# Reading a HypB surface through nanobody mutations

A proline, a rigid ring with no backbone amide hydrogen to donate, sits among leucines, a tyrosine and charged side chains on the surface of the bacterial hydrogenase nickel incorporation protein HypB. That patch is our target, and the binder is a 121-residue nanobody. Every structure here is computed, and every effect on binding is a prediction rather than a measurement.

Target sequence: MHRTAVKKVVLEGVLDANDALAQANRQAFDHAGNFVVNMMSSPGAGKTALLEHTLDRTLGKVRIGVLEGDVQTTLDADRLARFHAPIVQVNTGAGFGGECHLDANMVRSGLAELPLHDIDVLVIENVGNLVCPAEFKVGEDVRVMVYAITEGEEKPLKYPLMFRSADLVLVNKMDLLPHLHFDLEKFLRNLDAVNPGVERILTSAATGRGVDEWCSWLTGRHKD

Starting nanobody: EVQLVESGGGLVQPGGSLRLSCAASGSISSIKSKAWYRQAPGKGRELVAGIVLRDITIYADSVKGRFTISRDNAKNTLYLQMNSLRPEDTAVYYCAFGRLGTLNEDDFDYWGQGTLVTVSS

The predicted pose of the binder on its target:
């Protein structure tokens, strides 16, 4: 048997099984009344920092839970723990073979540790990768892409599936704009070429820019 | 295994047209990205146009409005219609198929041998 043929069959079976588990996750979320966000990015885009601000600004207004995906470490979950929101971490490196994404089975394993009936909005912080997560639905309502301007203008054209799948793009690290050769208009044209008219918010976790707008977007969608 | 064979290159005058074809043989059910690249003498290889999945079509700025990528699934063939050709379009054109949903050059699994397009008066 050819190694390439064996890998191809295994991948197809993983995606079919994933969709069935994603539907089961969807049913659990619907039963508990959760609005579920799959938060995606490249590595180092600032997802966790934005989540810290989100938890801080929504305290007492919306009950947010977090499912954290991480390849090798608990560092992101440890940062979020101080906000006393329900948080679970699924380490994709330990026992899952170092996956570059969260799949529906990994999300399902984490759901057993979350009080879903006490959560209005579940944020799934996916592994930072521009390829793998695009293929794996996990039962989410929406996909939010966090994109740092340090990545340049051309990533939407190189990773069109990921950017096409986004329902909202947070253009992050805008505080760095004066210090970079980054052409925002070119980036937005490239984004529109792949995902015409997609909603975007210019953000900075460092300064708080756009965070209130993002929180309003998030809380407005959970309302039923 | 997938094999890709390009055809349709040749010599053409500025303002002319050519249609490139890329015939694919083998199993293509897992292919998510299909693209045309080109490489001019002394330059790096660059994306010309790509299709991701069914409906995401991307063009380089330099060819937008002049080139059209298309496919015929019944014939397992990818096309590049090139109109209003310019001397700077002179290059070897390569067909590429990939199993990932990207148009990053390094992510493509299968490449053709290339077909030469020369645009000169």
């Amino acid at each position: 048997m050819h190694r390439t043929a064996v890998k191809k069959v295994v991948l197809e079976g993983v995606l079919d099984a994933n969709d069935a588990l994603a539907q089961a996750n969807r049913q659990a979320f619907d039963h508990a009344g959760n609005f579920v966000v799959n938060m995606m990015s490249s590595p180092g885009a600032g997802k966790t920092a934005l989540l810290e601000h989100t938890l801080d600004r929504t305290l007492g207004k919306v009950r947010i839970g977090v499912l954290e995906g991480d390849v090798q470490t608990t560092l992101d979950a440890d940062r979020l723990a101080r906000f006393h929101a329900p948080i679970v971490q699924v380490n994709t490196g330990a026992g899952f073979g170092g996956e570059c994404h969260l799949d529906a089975n990994m999300v399902r394993s984490g759901l057993a540790e979350l009080p879903l009936h006490d959560i209005d909005v579940l944020v799934i912080e996916n592994v930072g990768n521009l390829v793998c997560p695009a293929e794996f639905k996990v039962g989410e309502d929406v996909r939010v892409m966090v994109y740092a301007i340090t990545e340049g203008e051309e990533k939407p054209l190189k990773y069109p599936l990921m950017f096409r799948s986004a329902d909202l793009v947070l253009v992050n690290k805008m505080d760095l704009l004066p210090h970079l050769h980054f052409d925002l208009e070119k980036f937005l044209r490239n984004l529109d070429a792949v995902n015409p008219g997609v909603e975007r918010i210019l953000t900075s976790a460092a300064t708080g820019r756009g965070v209130d707008e993002w929180c309003s977007w998030l809380t407005g969608r959970h309302k039923d | 295994e997938v094999q890709l064979v390009e055809s349709g290159g040749g010599l053409v005058q500025p303002g002319g047209s050519l249609r490139l074809s890329c015939a694919a043989s083998g199993s293509i059910s897992s292919i998510k990205s299909k693209a045309w690249y080109r490489q001019a003498p002394g330059k790096g290889r660059e994306l010309v146009a790509g299709i991701v999945l069914r409906d995401i079509t991307i063009y380089a700025d330099s060819v937008k409005g002049r080139f059209t990528i298309s496919r015929d699934n019944a014939k397992n063939t990818l096309y590049l219609q090139m109109n209003s050709l310019r001397p700077e379009d002179t290059a070897v054109y390569y067909c590429a198929f990939g199993r990932l949903g990207t148009l990053n050059e390094d992510d493509f699994d299968y490449w053709g041998q290339g077909t030469l397009v020369t645009v000169s008066s």

Numbering runs sequentially along each chain, with no antibody scheme. In the starting model, the nanobody's CDR2 loop lies across target L157, P160, L161 and R164, while CDR3 meets V131, K158, Y159 and P160. From CDR1, binder K32 forms a salt bridge with target E135.

Each trial makes one mutation in the incumbent, the best design so far, and is judged against it.

## Trial 1: L103Y

Problem: What does L103Y do, replacing a CDR3 leucine with an aromatic ring?

Solution: Predicted binding is far weaker, and the starting design stays. Binder L103 rests against target P160 and makes a backbone-to-backbone hydrogen bond with K158. With tyrosine, no reliable pose emerges. The longer, stiffer side chain may not fit where the two backbones come so close.

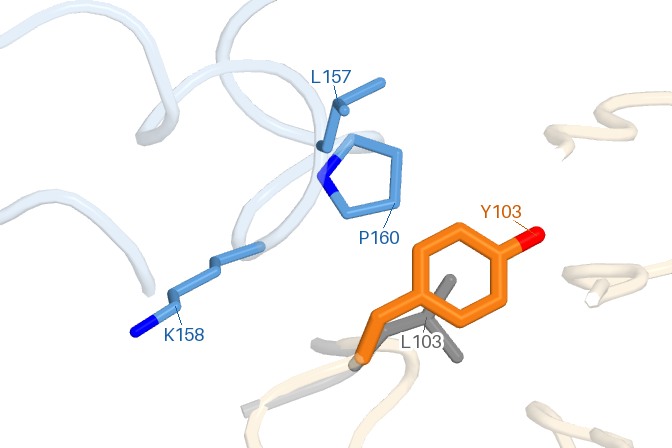
L103Y beside target L157, K158 and P160, with the old side chain in gray, the new one in orange and target residues in blue. Only one of the repeated predictions is pictured each time, with dashes for its possible hydrogen bonds; the text goes by what most predictions agree on, which may be fewer bonds.

## Trial 2: S30E

Problem: How does the design respond when S30E adds a negative charge to CDR1?

Solution: Predicted affinity is essentially unchanged, so serine remains. Binder S30 has no lasting contact with the target, and the glutamate only grazes target K8. Opposite charges can attract, but a fleeting encounter in water is probably worth little.

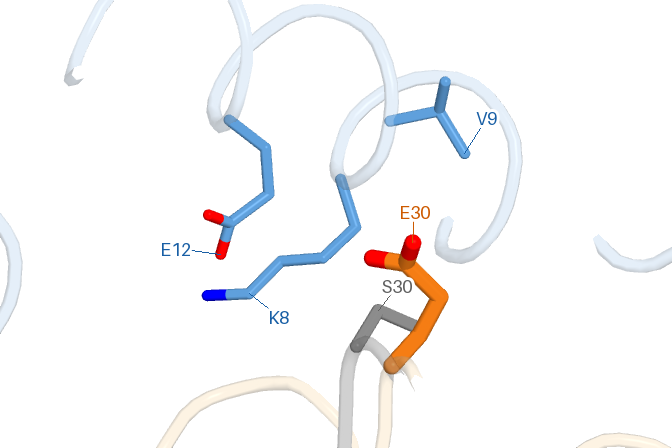
S30E with target K8, V9 and E12.

## Trial 3: T102A

Problem: What follows from trimming a CDR3 threonine with T102A?

Solution: The variant underperforms in silico and is dropped. Binder T102 nestles against target V131 and Y159. Alanine merely brushes K158, Y159 and P160, and the nanobody shifts its pose. Threonine's branched side chain appears to fill a space that a lone methyl group cannot.

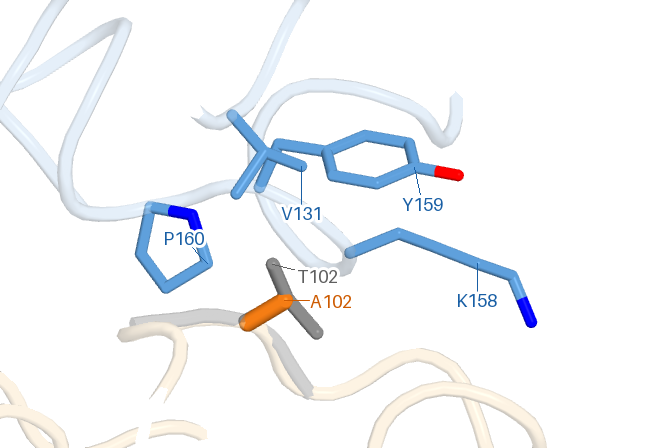
T102A among target V131, K158, Y159 and P160.

## Trial 4: N104F

Problem: How does N104F fare, trading a polar CDR3 amide for a phenyl ring?

Solution: It is expected to be a much weaker binder, and asparagine stays. Binder N104 hydrogen bonds to target Y159, whereas the variant has no dependable placement on the target. Phenylalanine's side chain cannot make a conventional hydrogen bond and needs more room. Either could be responsible.

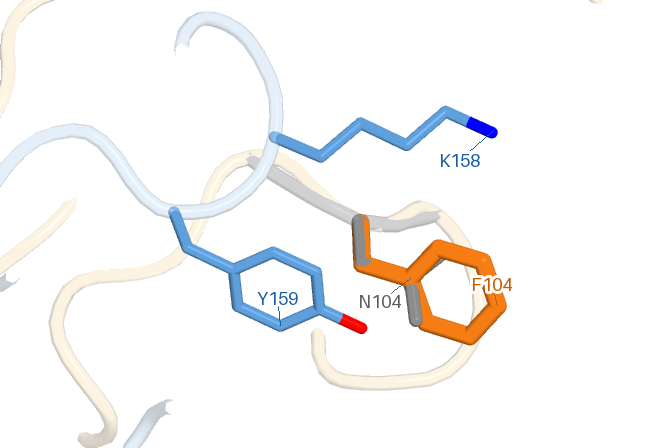
N104F, overlaid on the earlier pose, near target K158 and Y159.

## Trial 5: L100H

Problem: What is the effect of L100H, which puts an imidazole ring into CDR3?

Solution: The mutation is computed to be unfavorable and is set aside. Binder L100 makes only glancing contact with target V131, yet the histidine variant finds no convincing pose. So light a contact does not explain the loss. Leucine may help shape the loop.

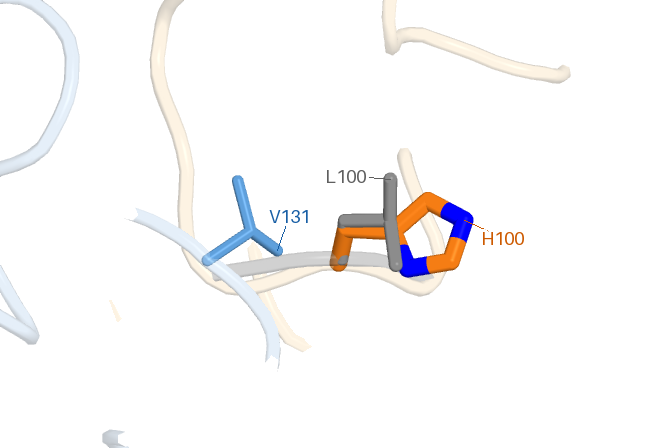
L100H, placed on the earlier pose, with target V131.

## Trial 6: I56L

Problem: Does moving a methyl branch in CDR2, as I56L does, make a difference?

Solution: Predicted affinity is higher, and this variant becomes the incumbent. Both side chains lie against target P160 and R164, so new partners do not account for the gain. Leucine branches farther from the backbone, which may let it settle more comfortably against the proline ring and the arginine's hydrocarbon stem.

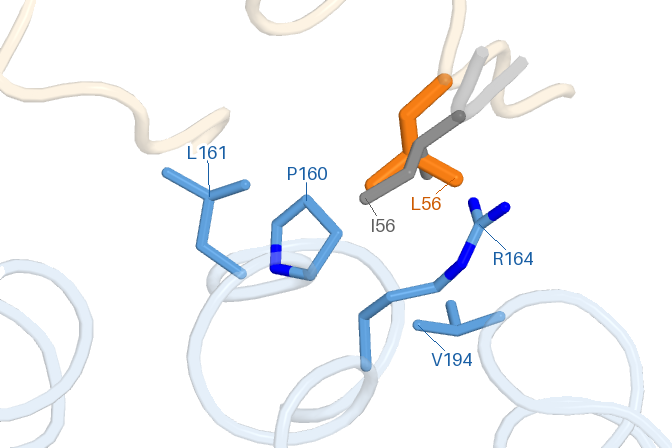
I56L with target P160, L161, R164 and V194.

## Trial 7: L103E

Problem: With I56L in place, what happens when L103E makes this CDR3 position acidic?

Solution: The variant underperforms badly in silico, leaving the incumbent in place. Binder L103 still shares its backbone hydrogen bond with target K158, but glutamate yields no trustworthy pose. A nearby lysine does not guarantee a salt bridge, and stripping water from a carboxylate in such close quarters could be costly.

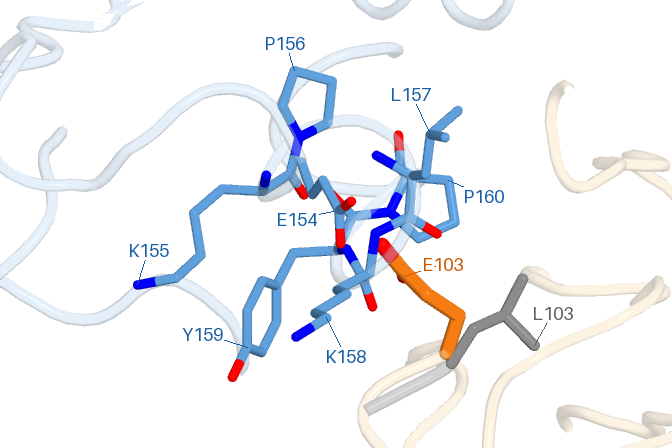
L103E, superimposed on the earlier pose, along target residues E154 to P160.

## Trial 8: F108L

Problem: What comes of F108L, an aromatic-to-aliphatic mutation late in CDR3?

Solution: It is expected to be a stronger binder and takes over as incumbent, carrying I56L with it. Neither residue at binder position 108 holds a steady contact with the target. The pose shifts, however, and framework residue L47 of the nanobody now presses against target L157 and K158. The benefit seems indirect: a smaller side chain may let CDR3 sit differently and bring the framework closer.

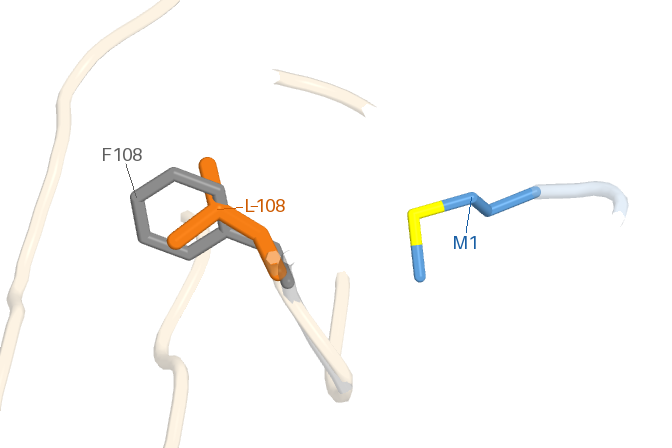
F108L near target M1, with the old binder laid onto the new pose.

## Trial 9: D107S

Problem: How does the new incumbent take D107S, which removes a CDR3 charge?

Solution: Predicted binding is weaker, so aspartate is retained. In the incumbent, binder D107 forms a salt bridge with target K7. Serine is shorter and neutral, and keeps no regular contact with the target. Losing the charge pair is the likeliest cause.

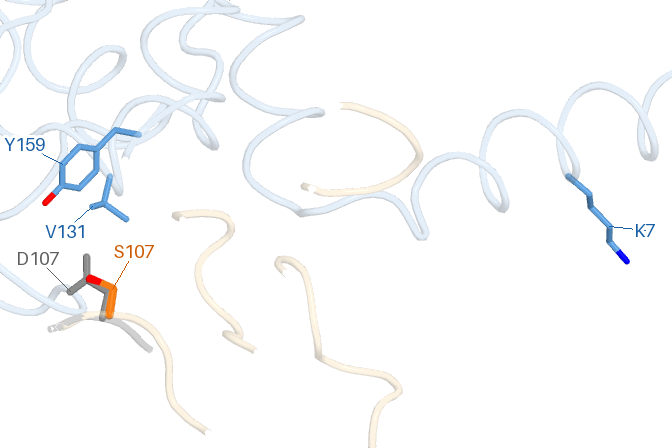
D107S with target K7, V131 and Y159.

## Trial 10: R99Q

Problem: What changes when R99Q swaps a CDR3 arginine for a neutral amide?

Solution: The two designs perform about equally in silico, and the incumbent stands. Binder R99 leans on target V9, which glutamine only skims. Neither that packing nor the positive charge seems to contribute much.

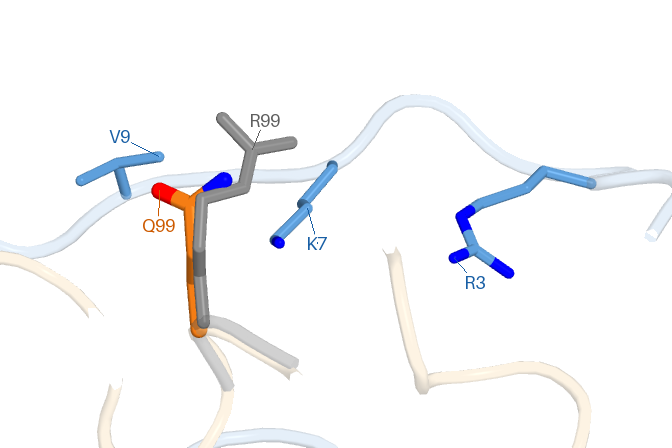
R99Q beside target R3, K7 and V9.

## Trial 11: L103K

Problem: How does a positive charge behave in CDR3 when introduced by L103K?

Solution: Predicted affinity is far lower, and leucine stays. Binder L103 now lies against target K158 as well as bonding to its backbone, while the lysine variant has no credible pose. Repulsion between lysines is possible, but tyrosine and glutamate also fare poorly here. All three can make a backbone hydrogen bond in principle, which suggests that leucine's compact, nonpolar side chain helps hold that bond in position.

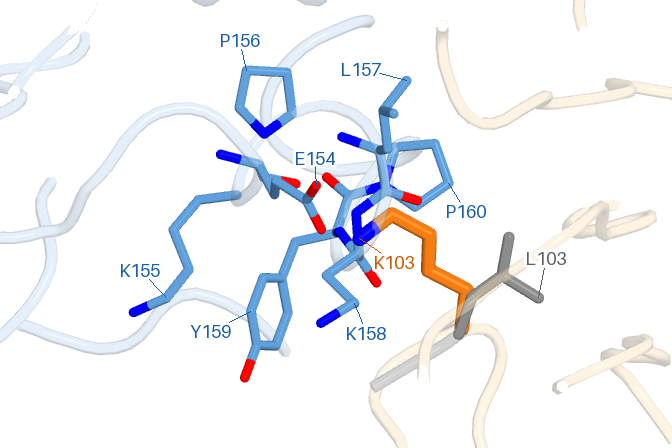
L103K, overlaid on the earlier pose, beside target residues E154 to P160.

## Trial 12: Y59V

Problem: What does Y59V do by shrinking a tyrosine at the end of CDR2?

Solution: The mutation is computed to be roughly neutral and is not adopted. Binder Y59 has only a faint contact with target L157, and valine has no consistent one. The ring apparently adds little to the interface.

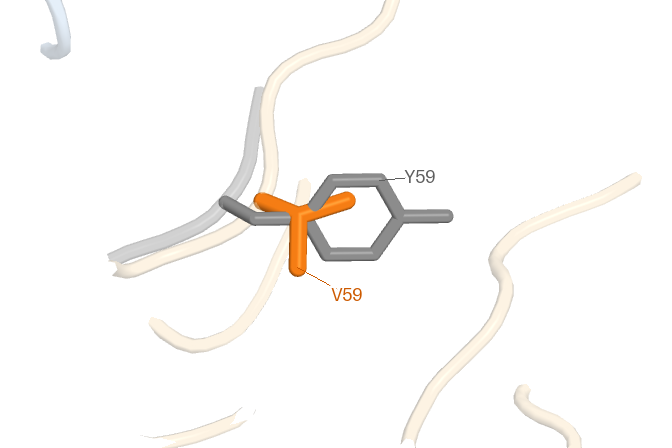
Y59V, with no target residue close enough to draw.

## Trial 13: R99K

Problem: What if R99K changes the CDR3 arginine while preserving its charge?

Solution: Predicted binding holds about level, and arginine remains. Lysine gives up the contact that binder R99 makes with target V9. Together with the glutamine result, this suggests the contact is dispensable, with or without a positive charge.

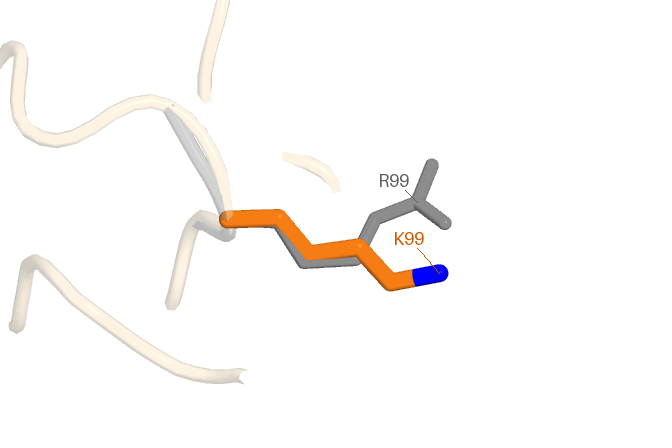
R99K, with the old binder placed on the new pose and no target residue near enough to show.

## Trial 14: D109Q

Problem: What is the result of neutralizing the last CDR3 aspartate with D109Q?

Solution: The variant is expected to bind about as well as the incumbent, which is kept. Neither aspartate nor glutamine at binder position 109 steadily engages the target. Compare binder D107: an acid's value seems to depend on its having a partner.

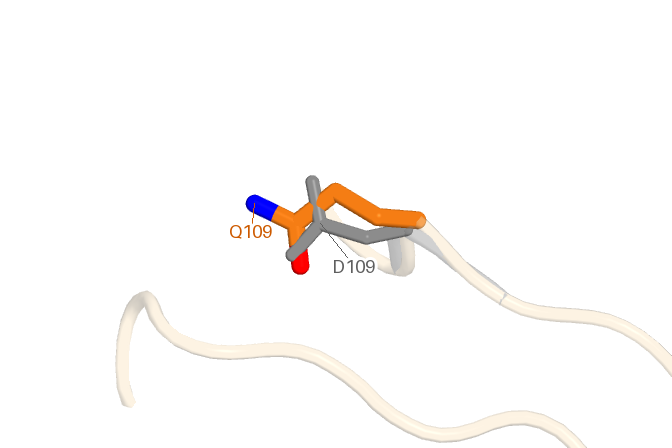
D109Q, with the old binder on the new pose and no target residue within drawing range.

## Trial 15: T102W

Problem: How does T102W perform, bringing the largest side chain into CDR3?

Solution: It is computed to be strongly unfavorable and is discarded. Binder T102 sits against target V131 and Y159, but with tryptophan the complex cannot be placed with confidence. Although an indole offers ample surface for packing, it is probably too bulky for this space.

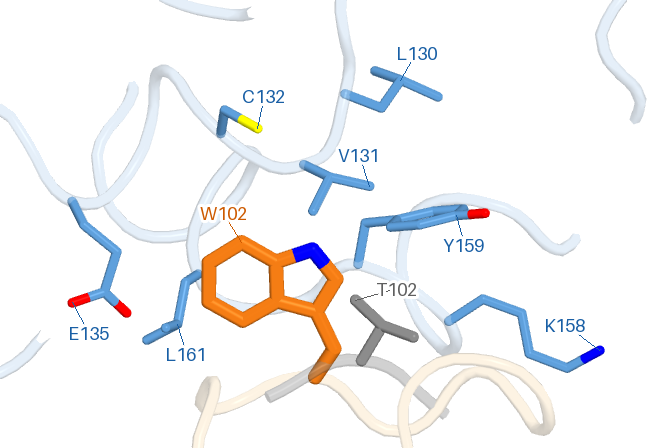
T102W amid target L130, V131, C132, E135, K158, Y159 and L161.

## Trial 16: T102R

Problem: And what of T102R, which gives that position a long, flexible, charged side chain?

Solution: Predicted binding is much weaker, so threonine stays. The arginine variant gives no reliable pose to replace the one in which binder T102 meets target V131 and Y159. Taken together, the variants suggest a snug site that alanine underfills and that tryptophan and arginine overfill. Arginine's charge may add to the penalty.

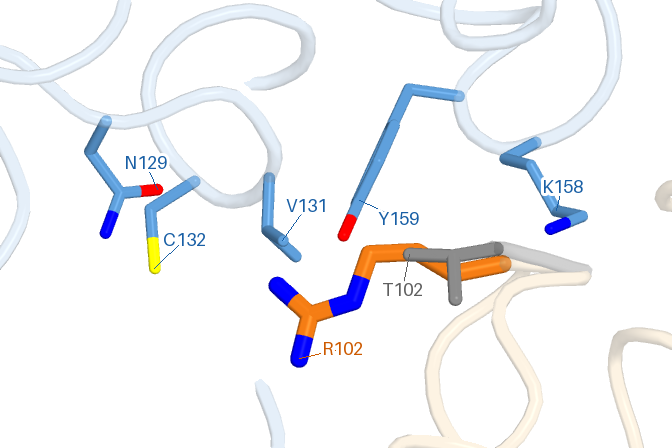
T102R, laid onto the earlier pose, with target N129, V131, C132, K158 and Y159.

## The final design

The best design overall comes from trial 8 and carries I56L and F108L. Its predicted binding is far stronger than that of the starting nanobody, though confidence in the modelled interface is only moderate.

Final nanobody: EVQLVESGGGLVQPGGSLRLSCAASGSISSIKSKAWYRQAPGKGRELVAGIVLRDLTIYADSVKGRFTISRDNAKNTLYLQMNSLRPEDTAVYYCAFGRLGTLNEDDLDYWGQGTLVTVSS

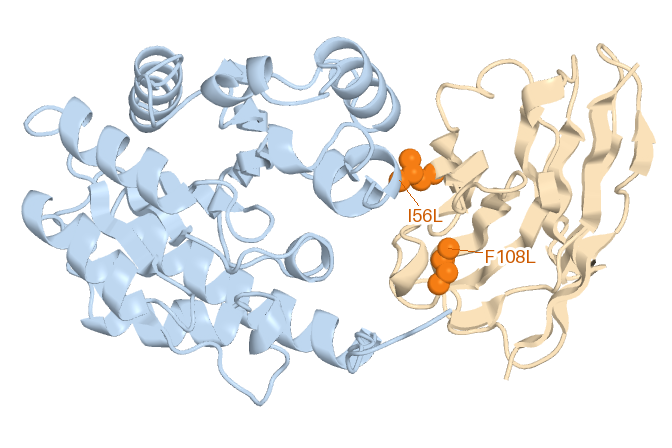
The final complex, with the target in pale blue, the nanobody in pale orange and the side chains changed by I56L and F108L as orange spheres.

## What this target wants

The predictions favor a closely fitted CDR3 against target V131, K158 and Y159. On the binder, that means a small, branched threonine at 102, a nonpolar leucine at 103 and a hydrogen-bonding asparagine at 104. An aspartate at 107 pairs with target K7, and leucine is preferred to histidine at 100, where it also ends up against K7.

Over target L157, P160 and L161, the models place aliphatic side chains: binder L47, V52, L53, L56 and I58. Of these, only position 56 is tested directly, and leucine beats isoleucine there. Leucine at binder 108 seems to help by adjusting the pose. Salt bridges from binder K32 to target E135 and from binder D61 to target R189 are also modelled but untested.

The mutations tried at binder positions 30, 59, 99 and 109 make little predicted difference. What the predictions disfavor is large aromatics at 102 through 104, charges at 102 or 103, shrinking T102, and removing the acid at 107.